Mutating a nanobody against a Streptomyces DUF5133 domain-containing protein

The target is a DUF5133 domain-containing protein from Streptomyces: MLTPSPDVMRTLLARYNELQLRHSQDSDYELQRSLEDVTYTLCVSTGTRTVHDALLAADSILRKAASEEEAAAGIPVQRMTGARPAIPKPRTL

The starting nanobody, numbered sequentially along its chain: EVQLVESGGGLVQPGGSLTLSCAASGFDVYFYFVAWYRQAPGKKRELVAGILFLGDTYYMDSVKGRFTISRDNAKNSVYLQMNSLRAEDTAVYYCARGPLFGGGEDGRLHWGQGTLVTVSS

Every structure and binding outcome here is a prediction drawn from a modeled interface, not a measurement.

1. The first trial mutates binder phenylalanine 53 to tyrosine in CDR2. Phe53 rests against target Leu13 and Leu55, and its backbone hydrogen-bonds to Asn17. The mutation is computed to be unfavorable, so the starting design remains the template for further mutations. Tyr53 keeps those contacts and adds hydrogen bonds to the target backbone at Leu55 and Asp59, while binder Phe33 loses target Leu21. Burying a hydroxyl may cost more than the new bonds repay.

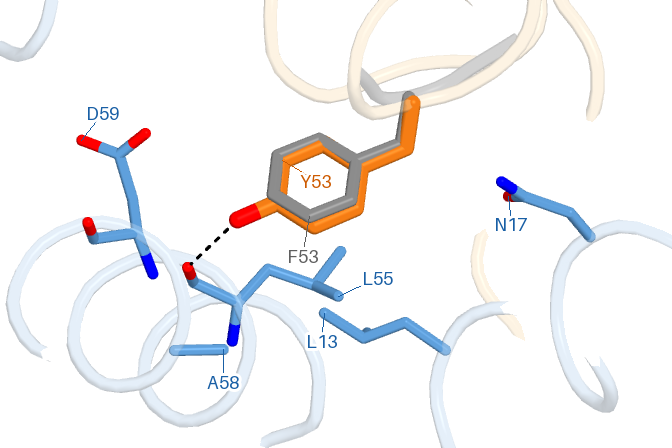
Phenylalanine 53 (gray) to tyrosine (orange), with target Leu13, Asn17, Leu55 and Asp59 in blue. These views use one predicted model apiece and draw its polar contacts as dashes; the text goes by what most predictions agree on, which may be fewer bonds.

2. This trial combines phenylalanine 53 to methionine with tyrosine 58 to asparagine in CDR2. Binder Phe53 touches target Leu13, Asn17 and Leu55, while binder Tyr58 meets Leu21 and hydrogen-bonds to Gln25. The pair is predicted to destabilize the complex. Met53 reaches target Asp59 and the leucine contacts persist, but the hydrogen bonds to Asn17 and Gln25 disappear. Either loss could contribute.

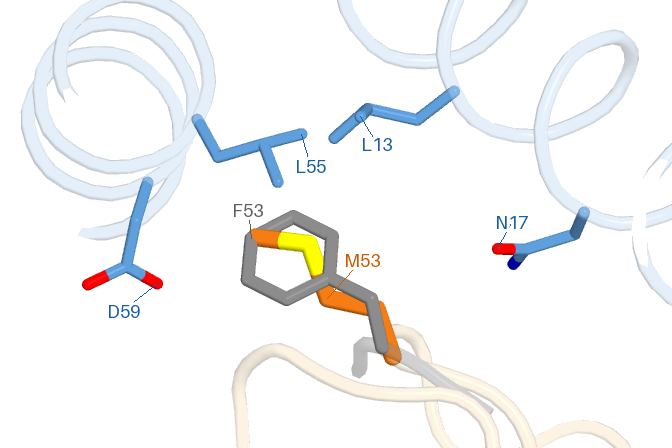
Phenylalanine 53 to methionine, with target Leu13, Asn17, Leu55 and Asp59.

3. In CDR1, phenylalanine 33 to leucine replaces a ring lying against target Leu21 and Ser24. The mutation is computed to be favorable, and Leu33 enters the template. It contacts target Gln20 instead, suggesting that a smaller hydrophobic side chain fits more comfortably against this helix.

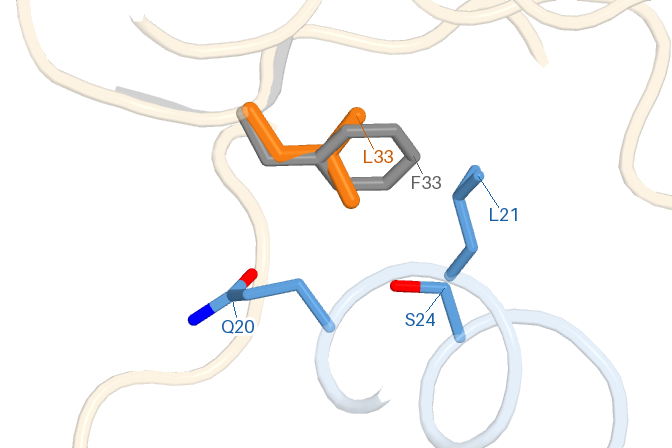
Phenylalanine 33 to leucine, beside target Gln20, Leu21 and Ser24.

4. Leucine 52 to phenylalanine in CDR2 accompanies proline 99 to glycine in CDR3. Binder Leu52 touches target Asn17, while Pro99 touches target His23 and hydrogen-bonds through its backbone to Gln20. The pair is computed to be about neutral, and the template stays. Phe52 adds target Leu21 and Gly99 loses His23. Elsewhere the binder gains contacts with Leu21 and Ser24 but loses hydrogen bonds to Asn17 and Gln25, so gains and losses may cancel.

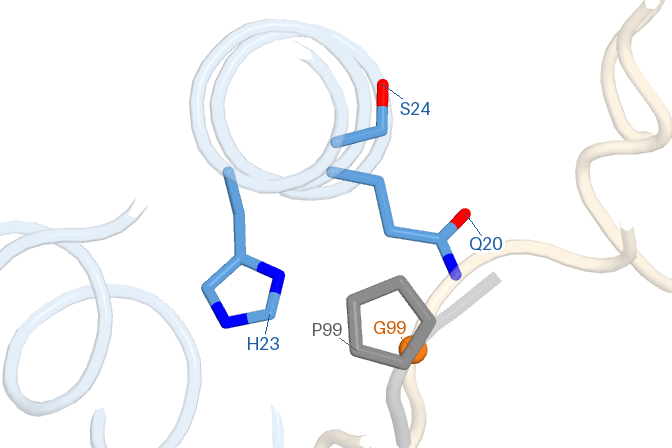
Proline 99 to glycine, near target Gln20, His23 and Ser24.

5. Tyrosine 32 to aspartate changes a CDR1 residue that, in the current template, hydrogen-bonds to target His52 and leans on His52 and Leu55. The mutation is predicted to destabilize the complex greatly. Asp32 makes no lasting contact, and CDR3 loses its hydrogen bond to target Gln20 and its Phe101 contacts with His23 and Gln32. A short, charged side chain probably cannot replace the ring, which may also support the neighboring loop.

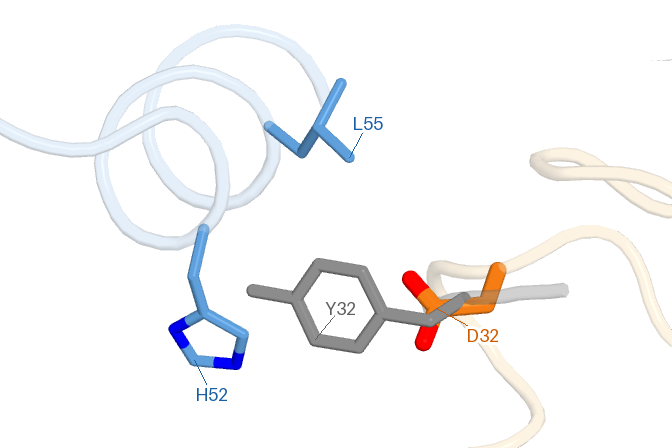
Tyrosine 32 to aspartate, with target His52 and Leu55.

6. Tyrosine 30 to methionine and tyrosine 32 to tryptophan come together in CDR1. Binder Tyr30 lies on target Asp59 and hydrogen-bonds to it and Arg63, while Tyr32 engages target His52 and Leu55. The combination is computed to be strongly unfavorable. The binder can no longer be placed reliably, so its new contacts are unknown. Lost hydroxyls or the bulk of tryptophan could be responsible.

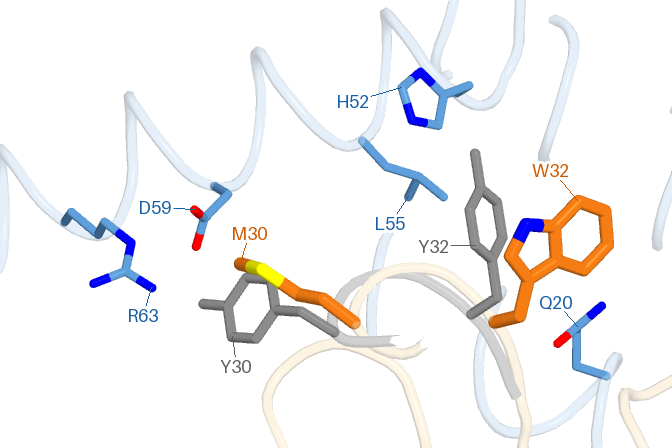
Tyrosine 30 to methionine and tyrosine 32 to tryptophan, with target His52, Leu55, Asp59 and Arg63.

7. Phenylalanine 31 to asparagine alters the CDR1 ring that covers target Leu55, Leu56 and Asp59. This is predicted to destabilize the complex severely. No dependable binding orientation emerges. The likely cause is that a small polar amide cannot shield the target's leucines from water as a phenyl ring does.

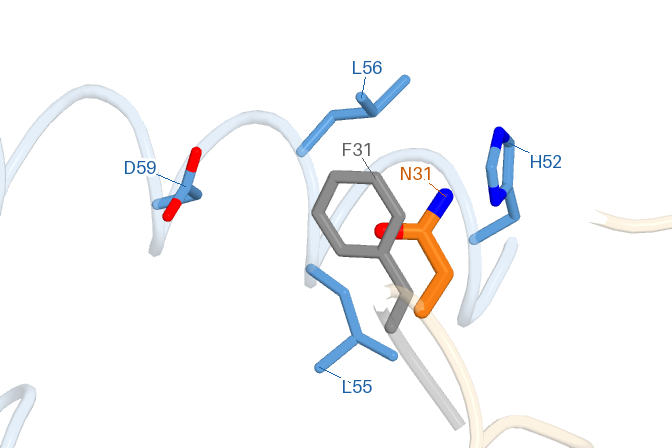
Phenylalanine 31 to asparagine, overlaid on the template's pose, with target His52, Leu55, Leu56 and Asp59.

8. This trial pairs tyrosine 30 to serine with phenylalanine 31 to tyrosine. Binder Tyr30 bonds to target Asp59 and Arg63, and Phe31 covers target Leu55, Leu56 and Asp59. The pair is computed to be highly unfavorable. The binder's placement is again uncertain. Serine may be too short to reach the old partners, or the added hydroxyl may suit the leucine patch poorly.

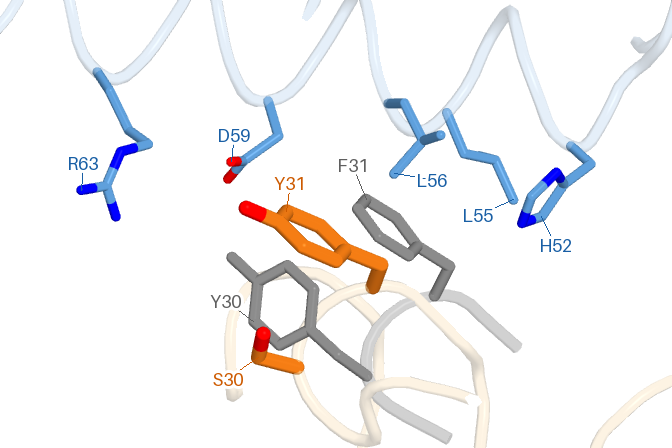
Tyrosine 30 to serine and phenylalanine 31 to tyrosine, with target Leu55, Leu56, Asp59 and Arg63.

9. In CDR3, leucine 100 to tryptophan enlarges a side chain that touches target Val51. The mutation is predicted to destabilize the complex. Trp100 still touches only Val51, so the extra bulk finds no new partner, although the contacts do not explain the decline.

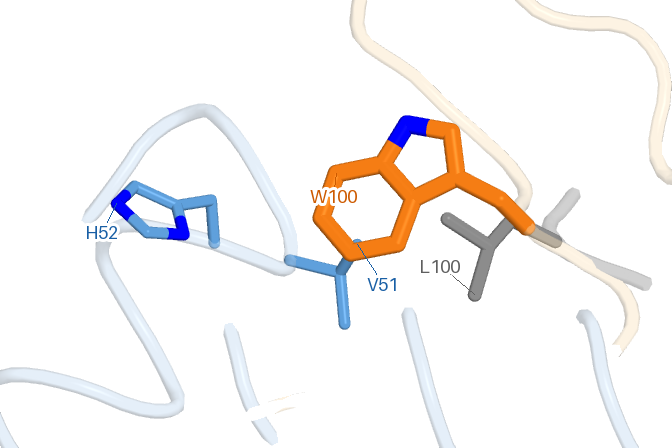
Leucine 100 to tryptophan near target Val51 and His52, with the template overlaid on the new pose.

10. Phenylalanine 101 to leucine changes a CDR3 ring that spans target His23, Gln32, Leu35 and Glu36. The change is computed to be unfavorable. Leu101 retains only Leu35, suggesting that it takes a broad ring to bridge these helical stretches.

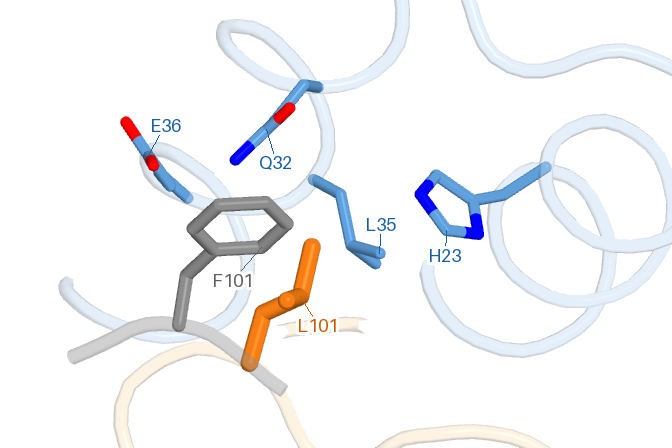
Phenylalanine 101 to leucine, among target His23, Gln32, Leu35 and Glu36.

11. Tyrosine 30 to phenylalanine joins phenylalanine 53 to leucine. Binder Tyr30 hydrogen-bonds to target Asp59 and Arg63, and Phe53 contacts target Leu13, Asn17, Leu55 and Asp59. Together the mutations are predicted to destabilize the complex. Phe30 stays on Asp59 without the hydrogen bonds, and Leu53 trades Leu13 and Asp59 for target Tyr16. New contacts from binder Leu54 and Phe101 apparently do not compensate.

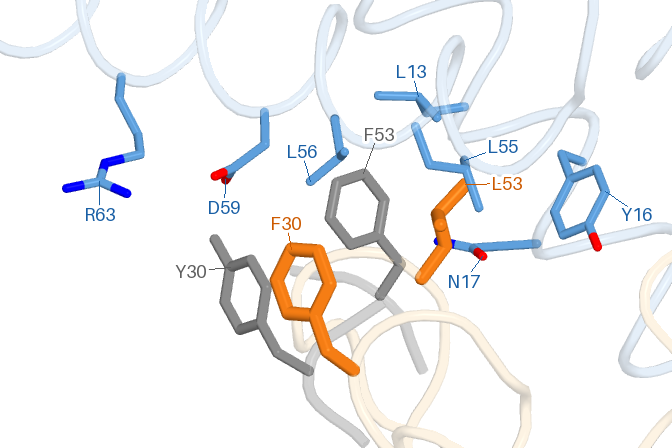
Tyrosine 30 to phenylalanine and phenylalanine 53 to leucine, with target Leu13, Tyr16, Asp59 and Arg63.

12. Leucine 52 to phenylalanine now comes with glycine 98 to isoleucine in CDR3. Binder Leu52 touches target Asn17, and Gly98 only grazes target Gln20 and Ser24. The pair is computed to be unfavorable. Phe52 adds target Leu21 and Ile98 meets Ser24, but the binder shifts and loses hydrogen bonds to Asn17, Ser24 and Gln25. The Asn17 and Gln25 bonds also vanish in trial 4, so Phe52 may be what disturbs them.

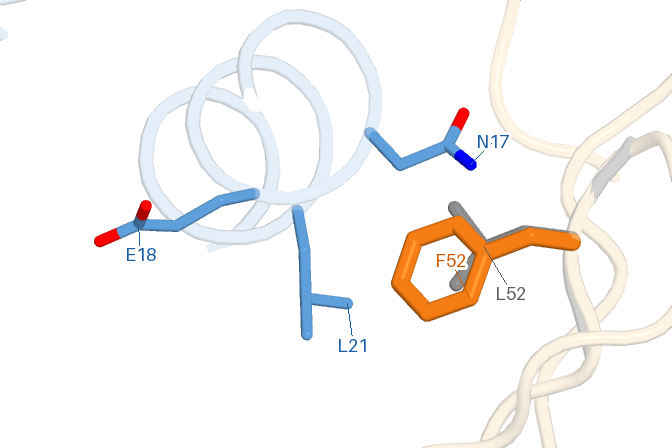
Leucine 52 to phenylalanine near target Asn17, Glu18 and Leu21, with the template overlaid on the new pose.

13. Glycine 98 to glutamine adds a side chain where the binder skims target Gln20 and Ser24. The mutation is predicted to stabilize the complex and joins the template. Gln98 settles against Ser24, the backbone of binder Leu100 gains a hydrogen bond to target Tyr16, and binder Phe101 reaches Gln20. A flexible polar side chain plausibly fills the space beside this polar surface and helps seat CDR3.

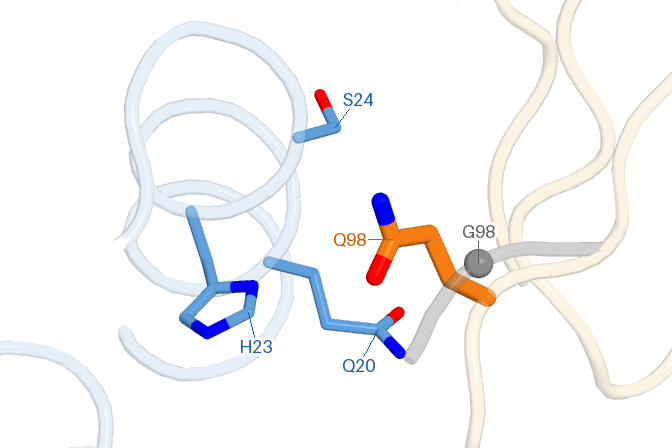
Glycine 98 to glutamine near target Gln20, His23 and Ser24, with the earlier binder overlaid on the new pose.

14. Glycine 103 to proline and leucine 109 to threonine alter CDR3 residues with no consistent target contact. The pair is computed to be favorable, and both enter the template. Pro103 rests on target Cys43 and forms a backbone-to-backbone hydrogen bond with Val51, while binder Phe53 picks up target Asp59. Thr109 has no steady partner. Proline may hold the loop in a useful shape, but neither mutation is tested alone.

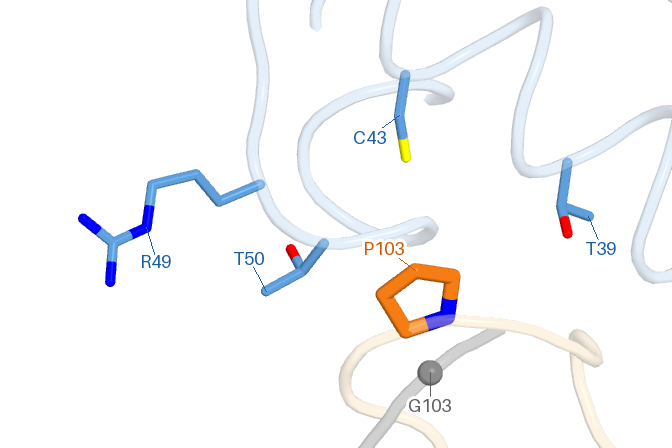
Glycine 103 to proline, with target Thr39, Cys43, Arg49 and Thr50.

15. Phenylalanine 31 to leucine is paired with proline 99 to alanine. Binder Phe31 now covers target His52, Leu55 and Leu56, and the Pro99 backbone bonds to target Gln20. The pair is predicted to destabilize the complex greatly. Leu31 keeps the same partners, but Ala99 hardly reaches Gln20, and binder Leu100 loses target Tyr16, His52 and Leu55. A looser CDR3 and a smaller surface at position 31 may both matter.

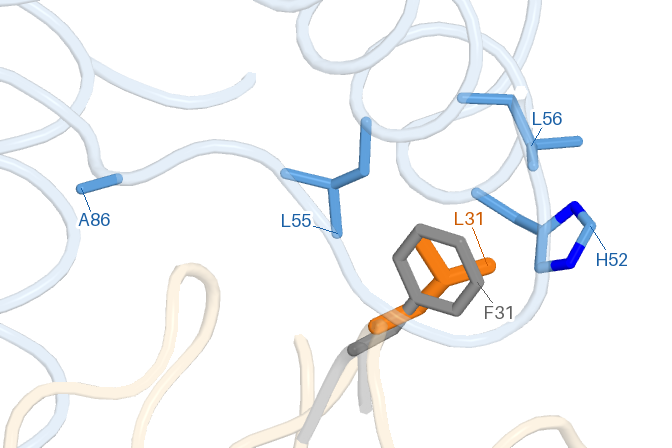
Phenylalanine 31 to leucine, beside target His52, Leu55 and Leu56.

16. This trial combines leucine 33 to phenylalanine with phenylalanine 53 to arginine. Binder Leu33 touches target Gln20, and Phe53 contacts target Leu13, Asn17, Leu55 and Asp59. The result is computed to be unfavorable. Phe33 adds target Leu21 and Ser24. Arg53 forms a salt bridge with Asp59 but gives up Leu13 and Asn17, and binder Tyr30 loses its hold on Asp59. The salt bridge seems to come at the expense of existing interactions.

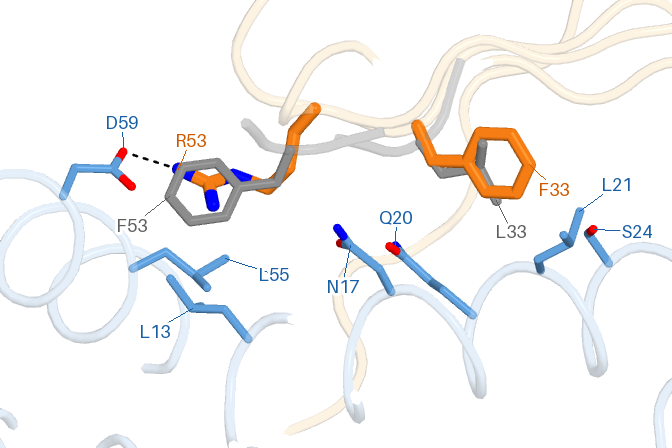
Leucine 33 to phenylalanine and phenylalanine 53 to arginine, with target Leu13, Gln20, Leu21, Leu55 and Asp59.

17. Phenylalanine 31 to tyrosine accompanies leucine 100 to valine. Both binder residues touch target His52 and Leu55; Phe31 also covers Leu56, while Leu100 meets Val51 and bonds to Tyr16. The combination is computed to be strongly unfavorable. Tyr31 adds target Asp59, but Val100 keeps only Val51. Valine is probably too short, although Tyr31, also present in trial 8, may share the responsibility.

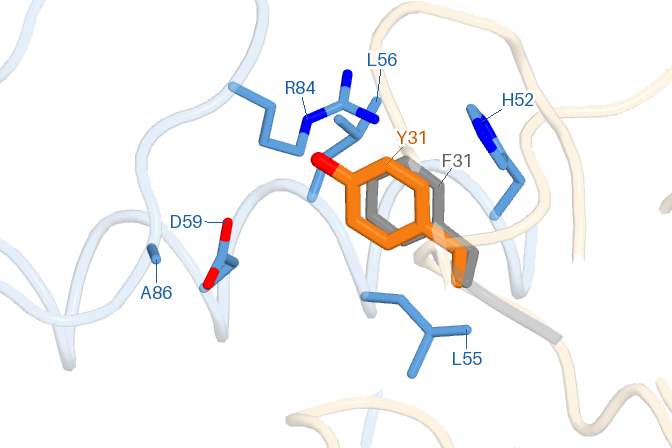
Phenylalanine 31 to tyrosine, with target His52, Leu55, Leu56 and Asp59.

18. Phenylalanine 53 to leucine comes with phenylalanine 101 to threonine. Binder Phe53 lies against target Leu13, Leu55 and Asp59, and Phe101 against target Gln20, His23, Gln32 and Leu35. The pair is predicted to destabilize the complex severely. Both positions keep their backbone hydrogen bonds, but Leu53 loses Asp59, Thr101 rests only on Leu35, and binder Leu100 loses its bond to target Tyr16. The smaller side chains probably leave too much surface uncovered.

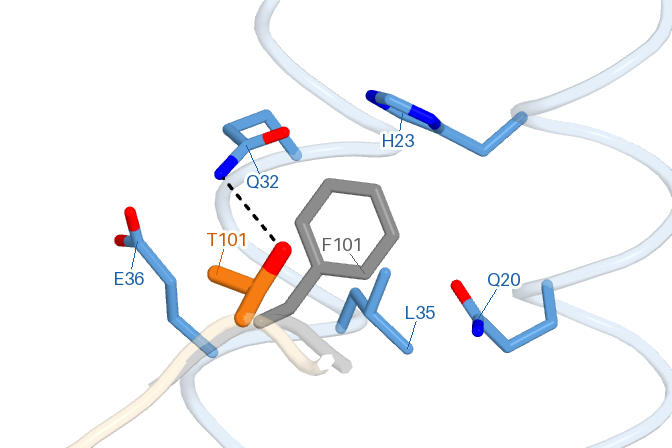
Phenylalanine 101 to threonine, among target Gln20, His23, Gln32 and Leu35.

The best design is the template from trial 14, carrying phenylalanine 33 to leucine, glycine 98 to glutamine, glycine 103 to proline and leucine 109 to threonine. It is computed to be far more favorable than the start, and its interface is modeled with confidence.

Its sequence: EVQLVESGGGLVQPGGSLTLSCAASGFDVYFYLVAWYRQAPGKKRELVAGILFLGDTYYMDSVKGRFTISRDNAKNSVYLQMNSLRAEDTAVYYCARQPLFGPGEDGRTHWGQGTLVTVSS

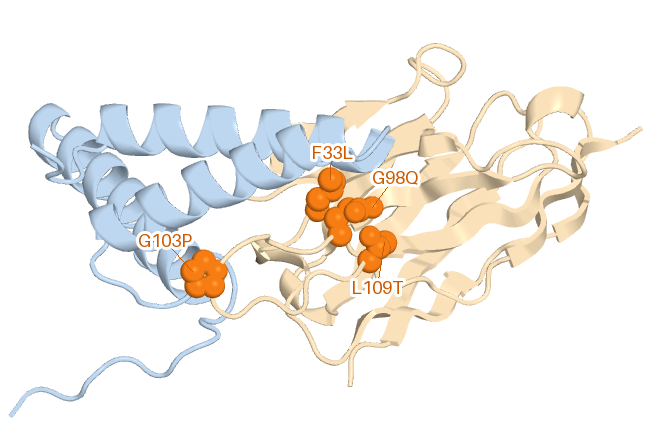
The whole final complex, with the target pale blue, the binder pale orange and the mutated side chains as orange spheres.

Against this target, the predictions favor aromatic cover for the helix running from His52 to Arg63. Binder Phe31 covers target Leu55 and Leu56, Phe53 bridges target Leu13 and Leu55, and Tyr30 offers a hydrogen bond to target Asp59. They also favor keeping binder Tyr32, although it is not among the final design's direct contacts.

Along the target helix bearing Gln20 and Ser24, the predictions prefer leucine to phenylalanine at binder position 33 and glutamine to glycine at 98, with the hydrogen bonds from binder Tyr37 and Tyr58 intact. Further along CDR3, they favor a backbone bond from position 99 to target Gln20, a medium-sized hydrophobic leucine at 100, a broad ring at 101, and Pro103 together with Thr109.

The predictions disfavor small polar or charged replacements at binder positions 31 and 32, a hydroxyl at 53, tryptophan at 100 and smaller side chains at 101. They also caution against gaining a hydrogen bond or salt bridge at the cost of existing packing.